Interviewer: The target is a PhnB-like domain-containing protein from Actinomycetes.

Target sequence: MTTRLNPYLGFRGDARTAMEFYQGVFGGELTMNTFAEFGASDDPADKDQIMHSQLETPNGLTLMGADTPASMPLDVGNNVSVSLSGEDEAELTGYWDKLAVGAQNTMGLNKAPWGDTFGMLTDKFGINWMVNISG

Starting nanobody sequence: QVQLQESGGGLVQAGGSLRLSCAASGSISDFFFLGWYRQAPGKLRELVAAIVAGIRILYADSVKGRFTISRDNAKNTVYLQMNSLKAEDTAVYYCNAARYERGETLRYWGQGTQVTVSS

Backbone model:
């Protein structure tokens, strides 16, 4: 198996909704398993929450996500962003437009000083994204 | 098709230790769940310990601080170190692994190994 690097997104109870949103953005197969299905928590508040989920997109991207149990800390920060980059303007603009629905702290997708088209947003689930389109 | 085989069970006195092994017939690196379950006579099977997504470790409250799950990917083996054993730990212990294939969750089970804790 080739070494891979994939985003693993942490949520506090909304992982199902968030990952369904990302399935709508990127397409592909989303598989999710709850804590209850594996008997993996004694806390009733955790039973319907997502223990692990994985989105495999048609173009080979992998995105993972899970709910953080209430007993564990989850600290939302601003020092990590998921970067989407490439030369396919239609594809990347499509992702941007869908990610931007409900987004905050958006720096619009515009021509950058280095010649590419670039944007940044925090989506409605608190995940930071960057999009860069090379031309 | 992955085969799982447990070993290391047996008879041990209360307060003693055992190490269980679960040898897989193929790579365990692509499984998002590697875990140990146990079932005592007349009781439901329960999760004892698990490794989820390679990084999150889960333990049943009844074994926290006494049991440690680990794995060796090079040997395709999952371990359960059981310390400070009690009579209530007596059960058949089962290894379980799960991975995704074609959008579905596939789970694999071993045949089980008996652990008996005597006073």
């Amino acid at each position: 198996m080739t070494t891979r690097l994939n985003p693993y997104l942490g949520f506090r109870g909304d992982a199902r909704t968030a990952m369904e949103f990302y399935q709508g953005v990127f397409g592909g197969e989303l598989t999710m398993n709850t804590f209850a299905e594996f008997g993996a928590s004694d806390d009733p508040a955790d039973k319907d929450q997502i223990m692990h989920s994985q989105l495999e997109t048609p173009n080979g991207l992998t995105l993972m996500g899970a709910d953080t149990p209430a007993s564990m800390p989850l600290d939302v920060g601003n020092n990590v962003s998921v970067s989407l980059s490439g030369e396919d303007e239609a594809e990347l603009t499509g992702y941007w437009d869908k990610l931007a629905v409900g987004a905050q702290n958006t720096m619009g997708l515009n021509k950058a000083p280095w010649g590419d088209t670039f944007g940044m947003l925090t989506d409605k689930f608190g995940i930071n994204w960057m999009v860069n389109i090379s031309g | 098709q992955v085969q799982l085989q447990e070993s290391g069970g047996g008879l041990v006195q209360a307060g003693g230790s055992l190490r269980l092994s679960c040898a897989a017939s193929g790579s365990i690196s692509d499984f998002f769940f590697l875990g140990w379950y146990r079932q005592a006579p007349g009781k439901l099977r329960e999760l004892v310990a698990a490794i989820v997504a390679g990084i999150r470790i889960l333990y049943a409250d009844s074994v926290k601080g006494r049991f440690t799950i680990s794995r060796d990917n090079a040997k395709n083996t999952v371990y359960l170190q059981m310390n400070s054993l009690k009579a209530e730990d007596t059960a058949v212990y089962y290894c379980n692994a799960a991975r995704y294939e074609r959008g579905e969750t596939l789970r694999y089970w071993g045949q089980g190994t008996q652990v008996t804790v005597s006073s």

Designer: Every structure and binding outcome here is a computational prediction, with no experimental measurement behind it.

Interviewer: True or false: V52Q, numbering sequentially along the nanobody, makes it a weaker binder.

Designer: True, it is predicted to be weaker. In CDR2, glutamine touches target M51 just as valine does, and binder F32 gains contact with M51 too. A polar amide probably suits that greasy methionine less well. The starting design remains the current lead.

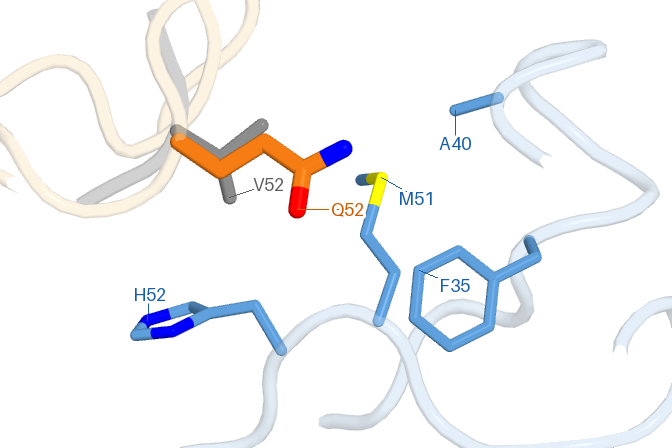
V52Q is shown near target F35, A40, M51 and H52, with the old side chain gray, the new one orange and target residues blue. Only one of the repeated predictions is pictured each time, with dashes for its possible hydrogen bonds; the text goes by what most predictions agree on, which may be fewer bonds.

Interviewer: Does Y100H compromise binding relative to the current lead?

Designer: No, its predicted binding about matches it. The CDR3 tyrosine lies against target T31, H52 and Q54, hydrogen-bonding to N33 and the H52 backbone. Histidine keeps only the T31 contact and N33 bond, and binder D30 leaves target M1. Those lost contacts seem to add little, but the substitution isn't kept.

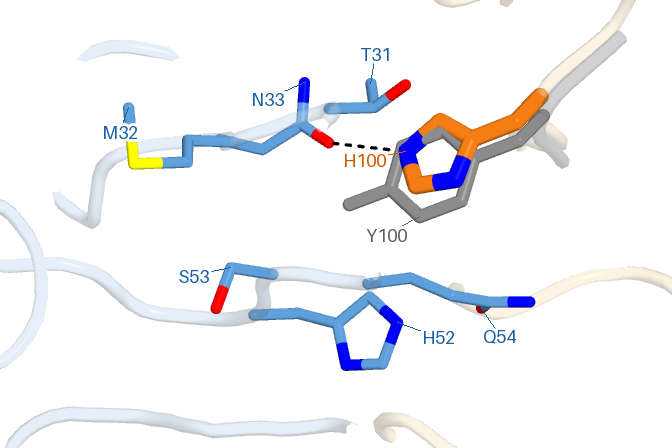
Y100H is shown with target T31, N33, H52 and Q54.

Interviewer: Does A98F strengthen the nanobody's hold on the target?

Designer: No, predicted binding gets much weaker. The CDR3 alanine sits against target F38, and with phenylalanine there is no reliable model of the complex. I infer that a ring has no room there.

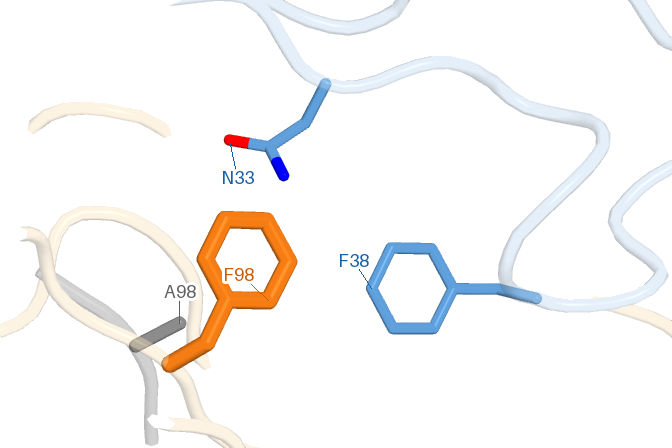
A98F is shown with target N33 and F38.

Interviewer: True or false: the candidate with A98L is a weaker binder.

Designer: True, far weaker in the prediction. Again, alanine's contact with target F38 gives way to an uncertain binding arrangement. Both larger hydrophobic residues fare badly, which suggests that size is the obstacle. A98 stays.

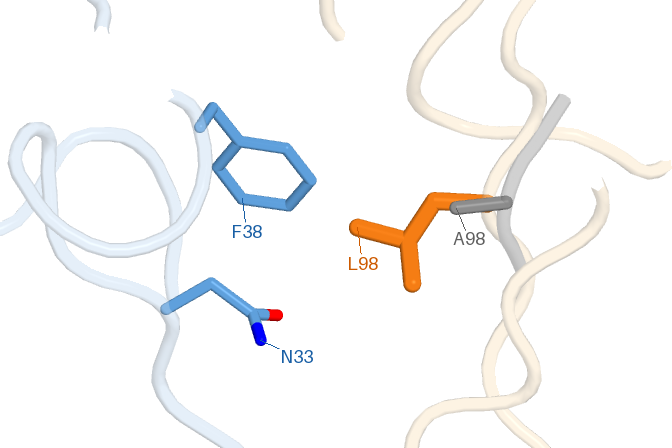
A98L is shown beside target N33 and F38.

Interviewer: Does Y100I compromise binding?

Designer: No, it's a predicted improvement and becomes the current lead. Isoleucine still touches target T31 and Q54, while giving up tyrosine's hydrogen bonds and H52 contact. Elsewhere, binder F32 gains target M51, and binder L58 gains target F35. A compact, nonpolar side chain may let the surrounding interface settle more closely.

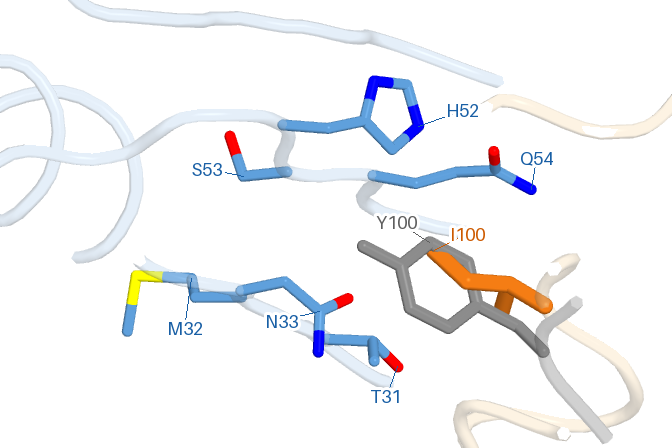
Y100I is shown with target T31, N33, H52 and Q54.

Interviewer: Does F32Y+V52L strengthen binding?

Designer: No, modelled binding drops sharply. In CDR1, F32 nestles among target N33, F38, M51 and H52. Tyrosine keeps only H52 of these, instead touching M64 and hydrogen-bonding to Q54. Leucine retains valine's contact with target M51, but binder R56 loses its hydrogen bonds to the target backbone at M51 and D67. The hydroxyl may displace the ring, though either substitution could be responsible.

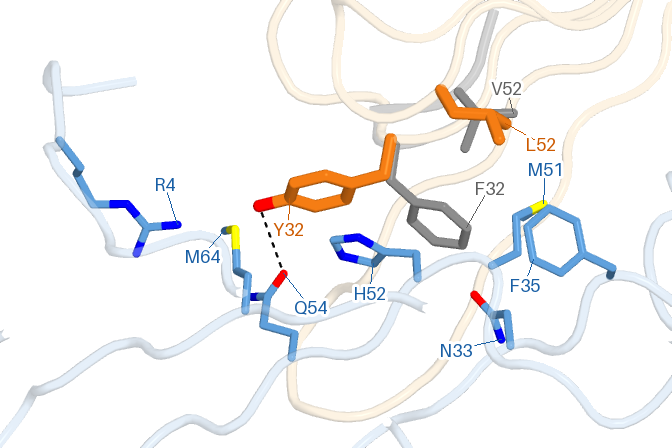
F32Y+V52L is shown with target N33, M51, H52, Q54 and M64.

Interviewer: True or false: F33I+I100A makes the nanobody a weaker binder.

Designer: True, it is predicted to be much weaker. Position 33 in CDR1 still meets target F38 and M51, and position 100 still meets target T31 and Q54. However, binder R56 loses its bond to target D67's backbone, and binder L58 leaves target F35. Smaller side chains may reach the same partners while filling the space less well.

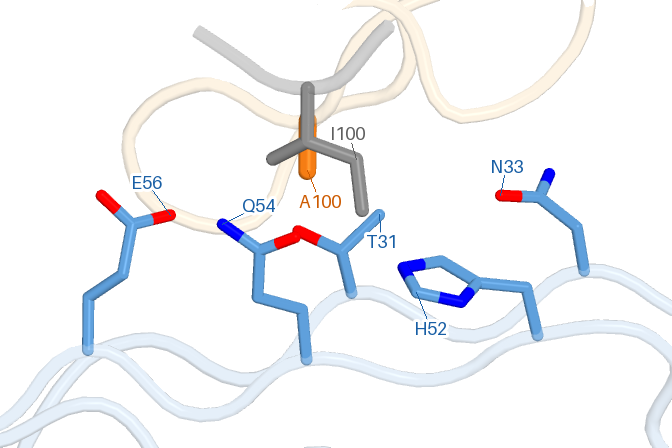
I100A is shown with target T31, N33, H52 and Q54.

Interviewer: Does Y59A+G103E compromise binding relative to the current lead?

Designer: Yes, the prediction is weaker. Position 59 has no lasting target contact as either residue. In CDR3, glutamate keeps glycine's backbone hydrogen bond to target T31 but brings a negative charge against target E29. Repulsion is plausible, although removing the tyrosine could also unsettle the nanobody itself.

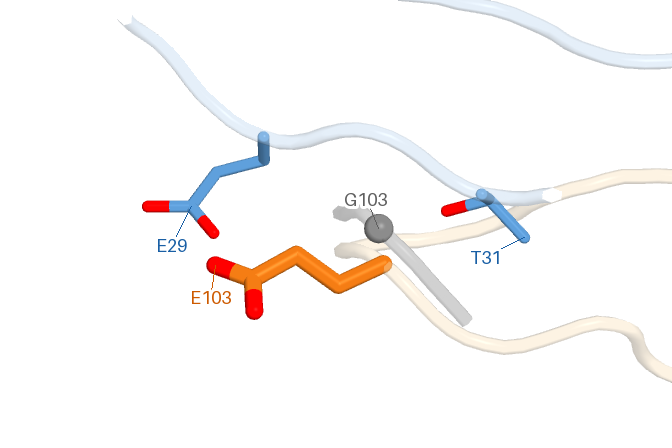
G103E is shown with target E29 and T31.

Interviewer: Does F33Y+L58W strengthen the hold on the target?

Designer: No, predicted binding gets weaker. Tyrosine keeps phenylalanine's contacts with target F38 and M51. In CDR2, tryptophan trades leucine's contact with target F35 for one with A40, including a hydrogen bond to its backbone. That trade may be poor, or the tyrosine hydroxyl may be unwelcome among nonpolar neighbors.

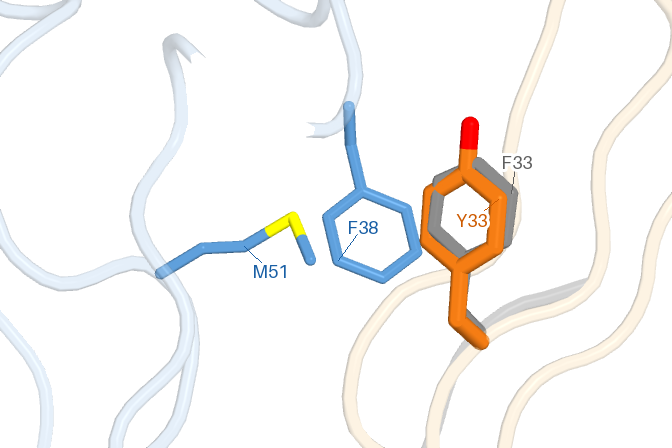
F33Y is shown with target F38 and M51.

Interviewer: True or false: V52I+I55R makes it a weaker binder.

Designer: False, it is predicted to be stronger, and both substitutions join the current lead. Isoleucine keeps valine's contact with target M51, perhaps filling the space better. Position 55, also in CDR2, has no persistent target contact before or after, but neighboring R56 gains a hydrogen bond to target Y8. Neither substitution can claim the credit alone.

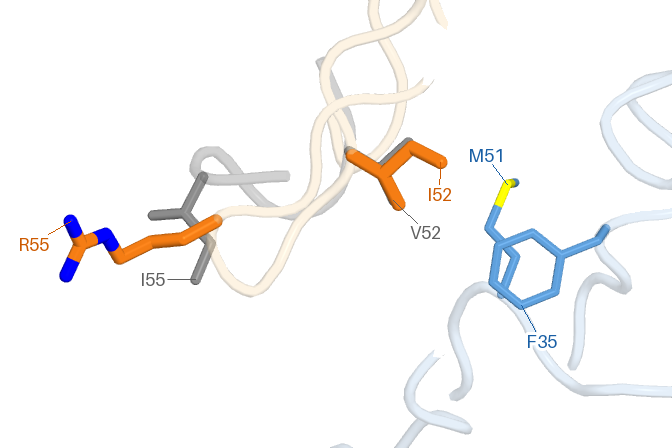
V52I+I55R is shown with target F35 and M51.

Interviewer: Does F32N+E104D compromise binding?

Designer: Yes, severely in the prediction, leaving no trustworthy bound arrangement. F32 contacts target N33, F38, M51 and H52, whereas E104 in CDR3 only grazes target T31. Replacing that well-surrounded ring with a small polar group is the likelier cause, though this candidate doesn't isolate it.

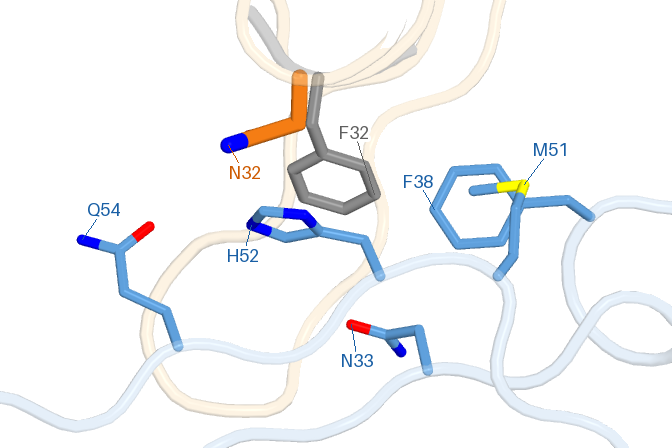
F32N is shown with target N33, F38, M51, H52 and Q54.

Interviewer: Does A53G+R107Y strengthen binding?

Designer: No, computed binding weakens. In CDR2, glycine loses alanine's contact with target Y8. In CDR3, tyrosine preserves arginine's contact with target F38 and adds a hydrogen bond to N33. Binder R56 also loses its bond to target Y8, and binder L58 leaves target F35. A more flexible CDR2 could explain this, but the tyrosine may contribute.

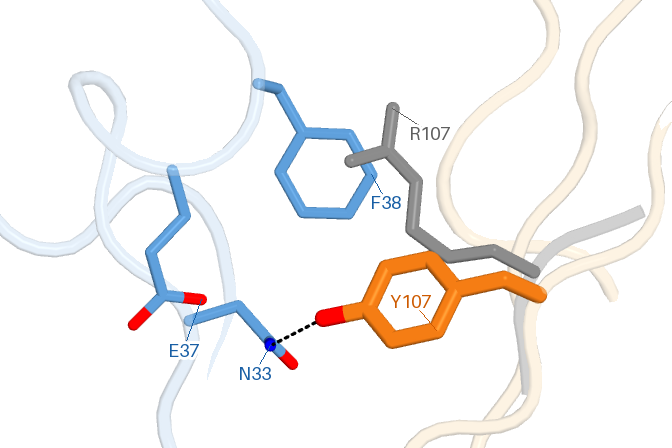
R107Y is shown with target N33, E37 and F38.

Interviewer: True or false: A53W makes it a weaker binder.

Designer: False; its predicted binding barely shifts. Tryptophan keeps alanine's contact with target Y8 and extends to H52 and M64. There seems to be room for bulk, but the extra contacts bring no clear gain, so the current lead keeps alanine.

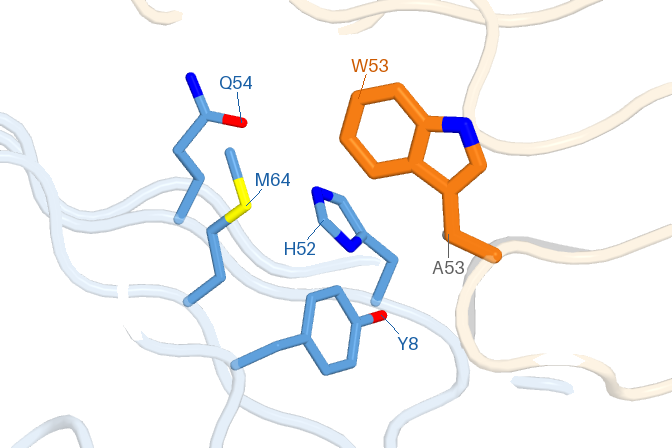
A53W is shown with target Y8, H52, Q54 and M64.

Interviewer: Does I100H compromise binding relative to the current lead?

Designer: Yes, it is predicted to. Histidine still touches target T31 but exchanges isoleucine's Q54 contact for a hydrogen bond to N33. That bond apparently doesn't make up for the lost nonpolar fit, consistent with histidine only matching tyrosine earlier.

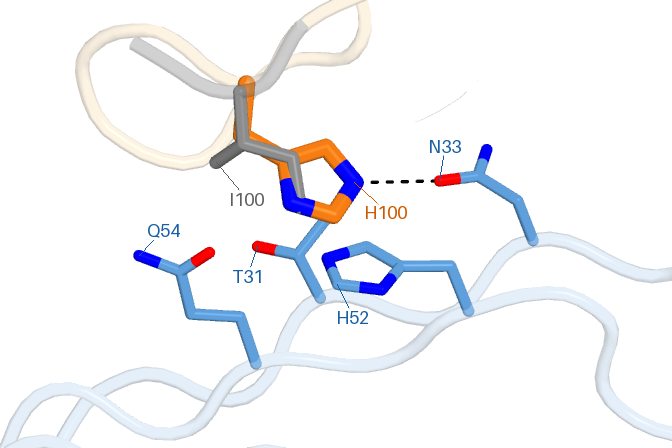
I100H is shown with target T31, N33, H52 and Q54.

Interviewer: Does R102Y strengthen the nanobody's hold?

Designer: No, predicted binding stays roughly where it is. Arginine and tyrosine alike only brush target E29 from this CDR3 position, so the positive charge probably contributes little. The current lead keeps arginine.

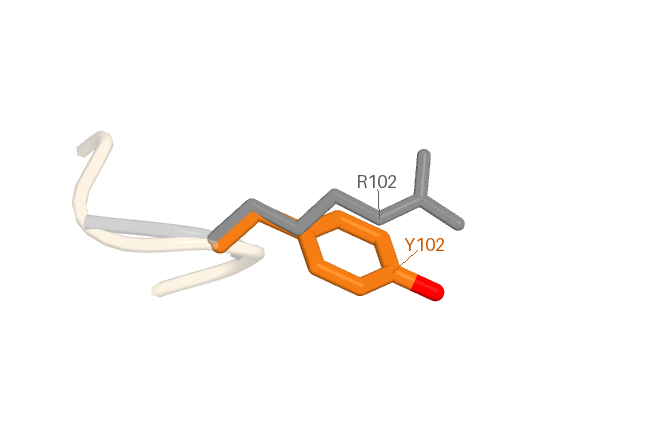
R102Y is shown with no target residue close enough to be drawn.

Interviewer: True or false: I100Y makes it a weaker binder.

Designer: True, restoring tyrosine weakens predicted binding. It keeps isoleucine's contacts with target T31 and Q54, adds H52, and hydrogen-bonds to N33 and the backbones of T31 and H52. The contacts alone don't explain the decline. Polar groups must shed water to form such bonds, so the net benefit may be small.

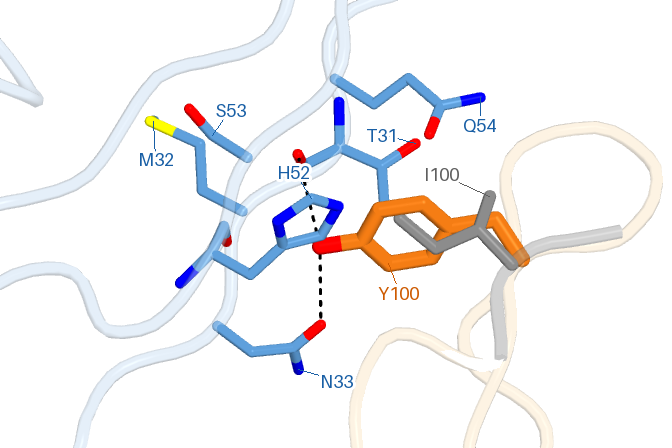
I100Y is shown with target T31, N33, H52 and Q54.

Interviewer: Does F32Q+I52T compromise binding?

Designer: Yes, heavily, according to the prediction. Glutamine retains target H52 but loses phenylalanine's contacts with N33, F38 and M51. Threonine still touches target M51, and binder A53 gains target H52. Both substitutions make a largely nonpolar patch more polar, which may be the cost, but their shares can't be separated.

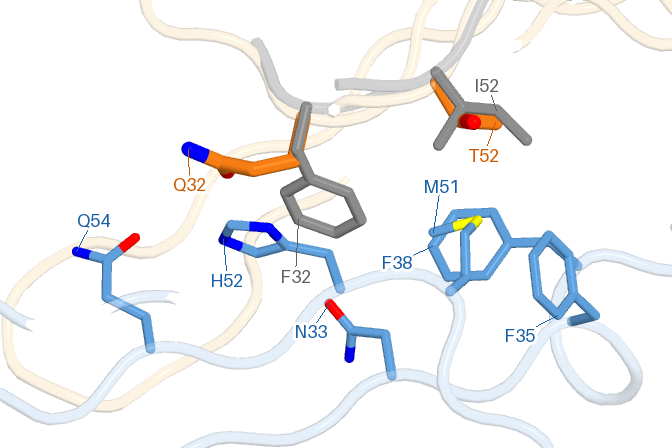
F32Q+I52T is shown with target N33, F38, M51 and H52.

Interviewer: Which design comes out best overall?

Designer: The one carrying V52I+I55R+Y100I. It is predicted to bind far better than the starting nanobody, with moderate confidence in the modelled interface.

Final sequence: QVQLQESGGGLVQAGGSLRLSCAASGSISDFFFLGWYRQAPGKLRELVAAIIAGRRILYADSVKGRFTISRDNAKNTVYLQMNSLKAEDTAVYYCNAARIERGETLRYWGQGTQVTVSS

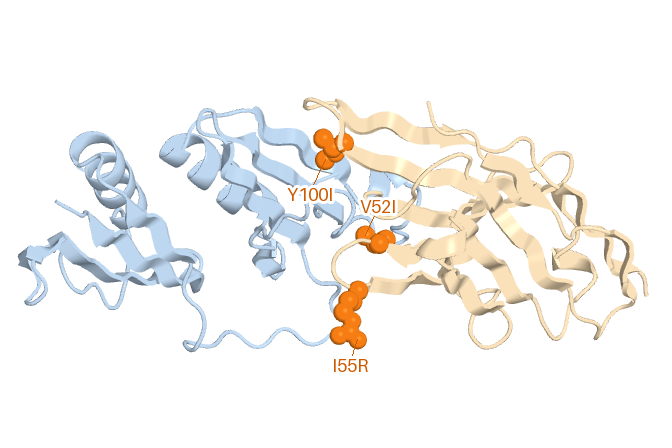
The whole final complex is shown with the target pale blue, the binder pale orange and the side chains that differ from the start as orange spheres.

Interviewer: What does this target want from a binder?

Designer: The predictions favor nonpolar side chains around target F38 and M51: phenylalanine at binder positions 32 and 33, isoleucine at 52 and a small alanine at 98. The evidence for those phenylalanines and that isoleucine comes from paired substitutions, so it is less direct. At binder position 100, against target T31 and Q54, they favor isoleucine over tyrosine or histidine.

Around that center, the model has binder L58 against target F35, and binder R56 hydrogen-bonding to target Y8 and the M51 and D67 backbones. Binder Y37, G103 and T105 add hydrogen bonds to target F38's backbone, T31's backbone and N33, respectively. Binder positions 53 and 102 each accept an aromatic residue without clear gain.

The predictions argue against bulk at binder position 98 and glutamine at 52 and, more tentatively, against polar groups at 32 or a negative charge facing target E29. They favor a close nonpolar fit over simply adding hydrogen bonds.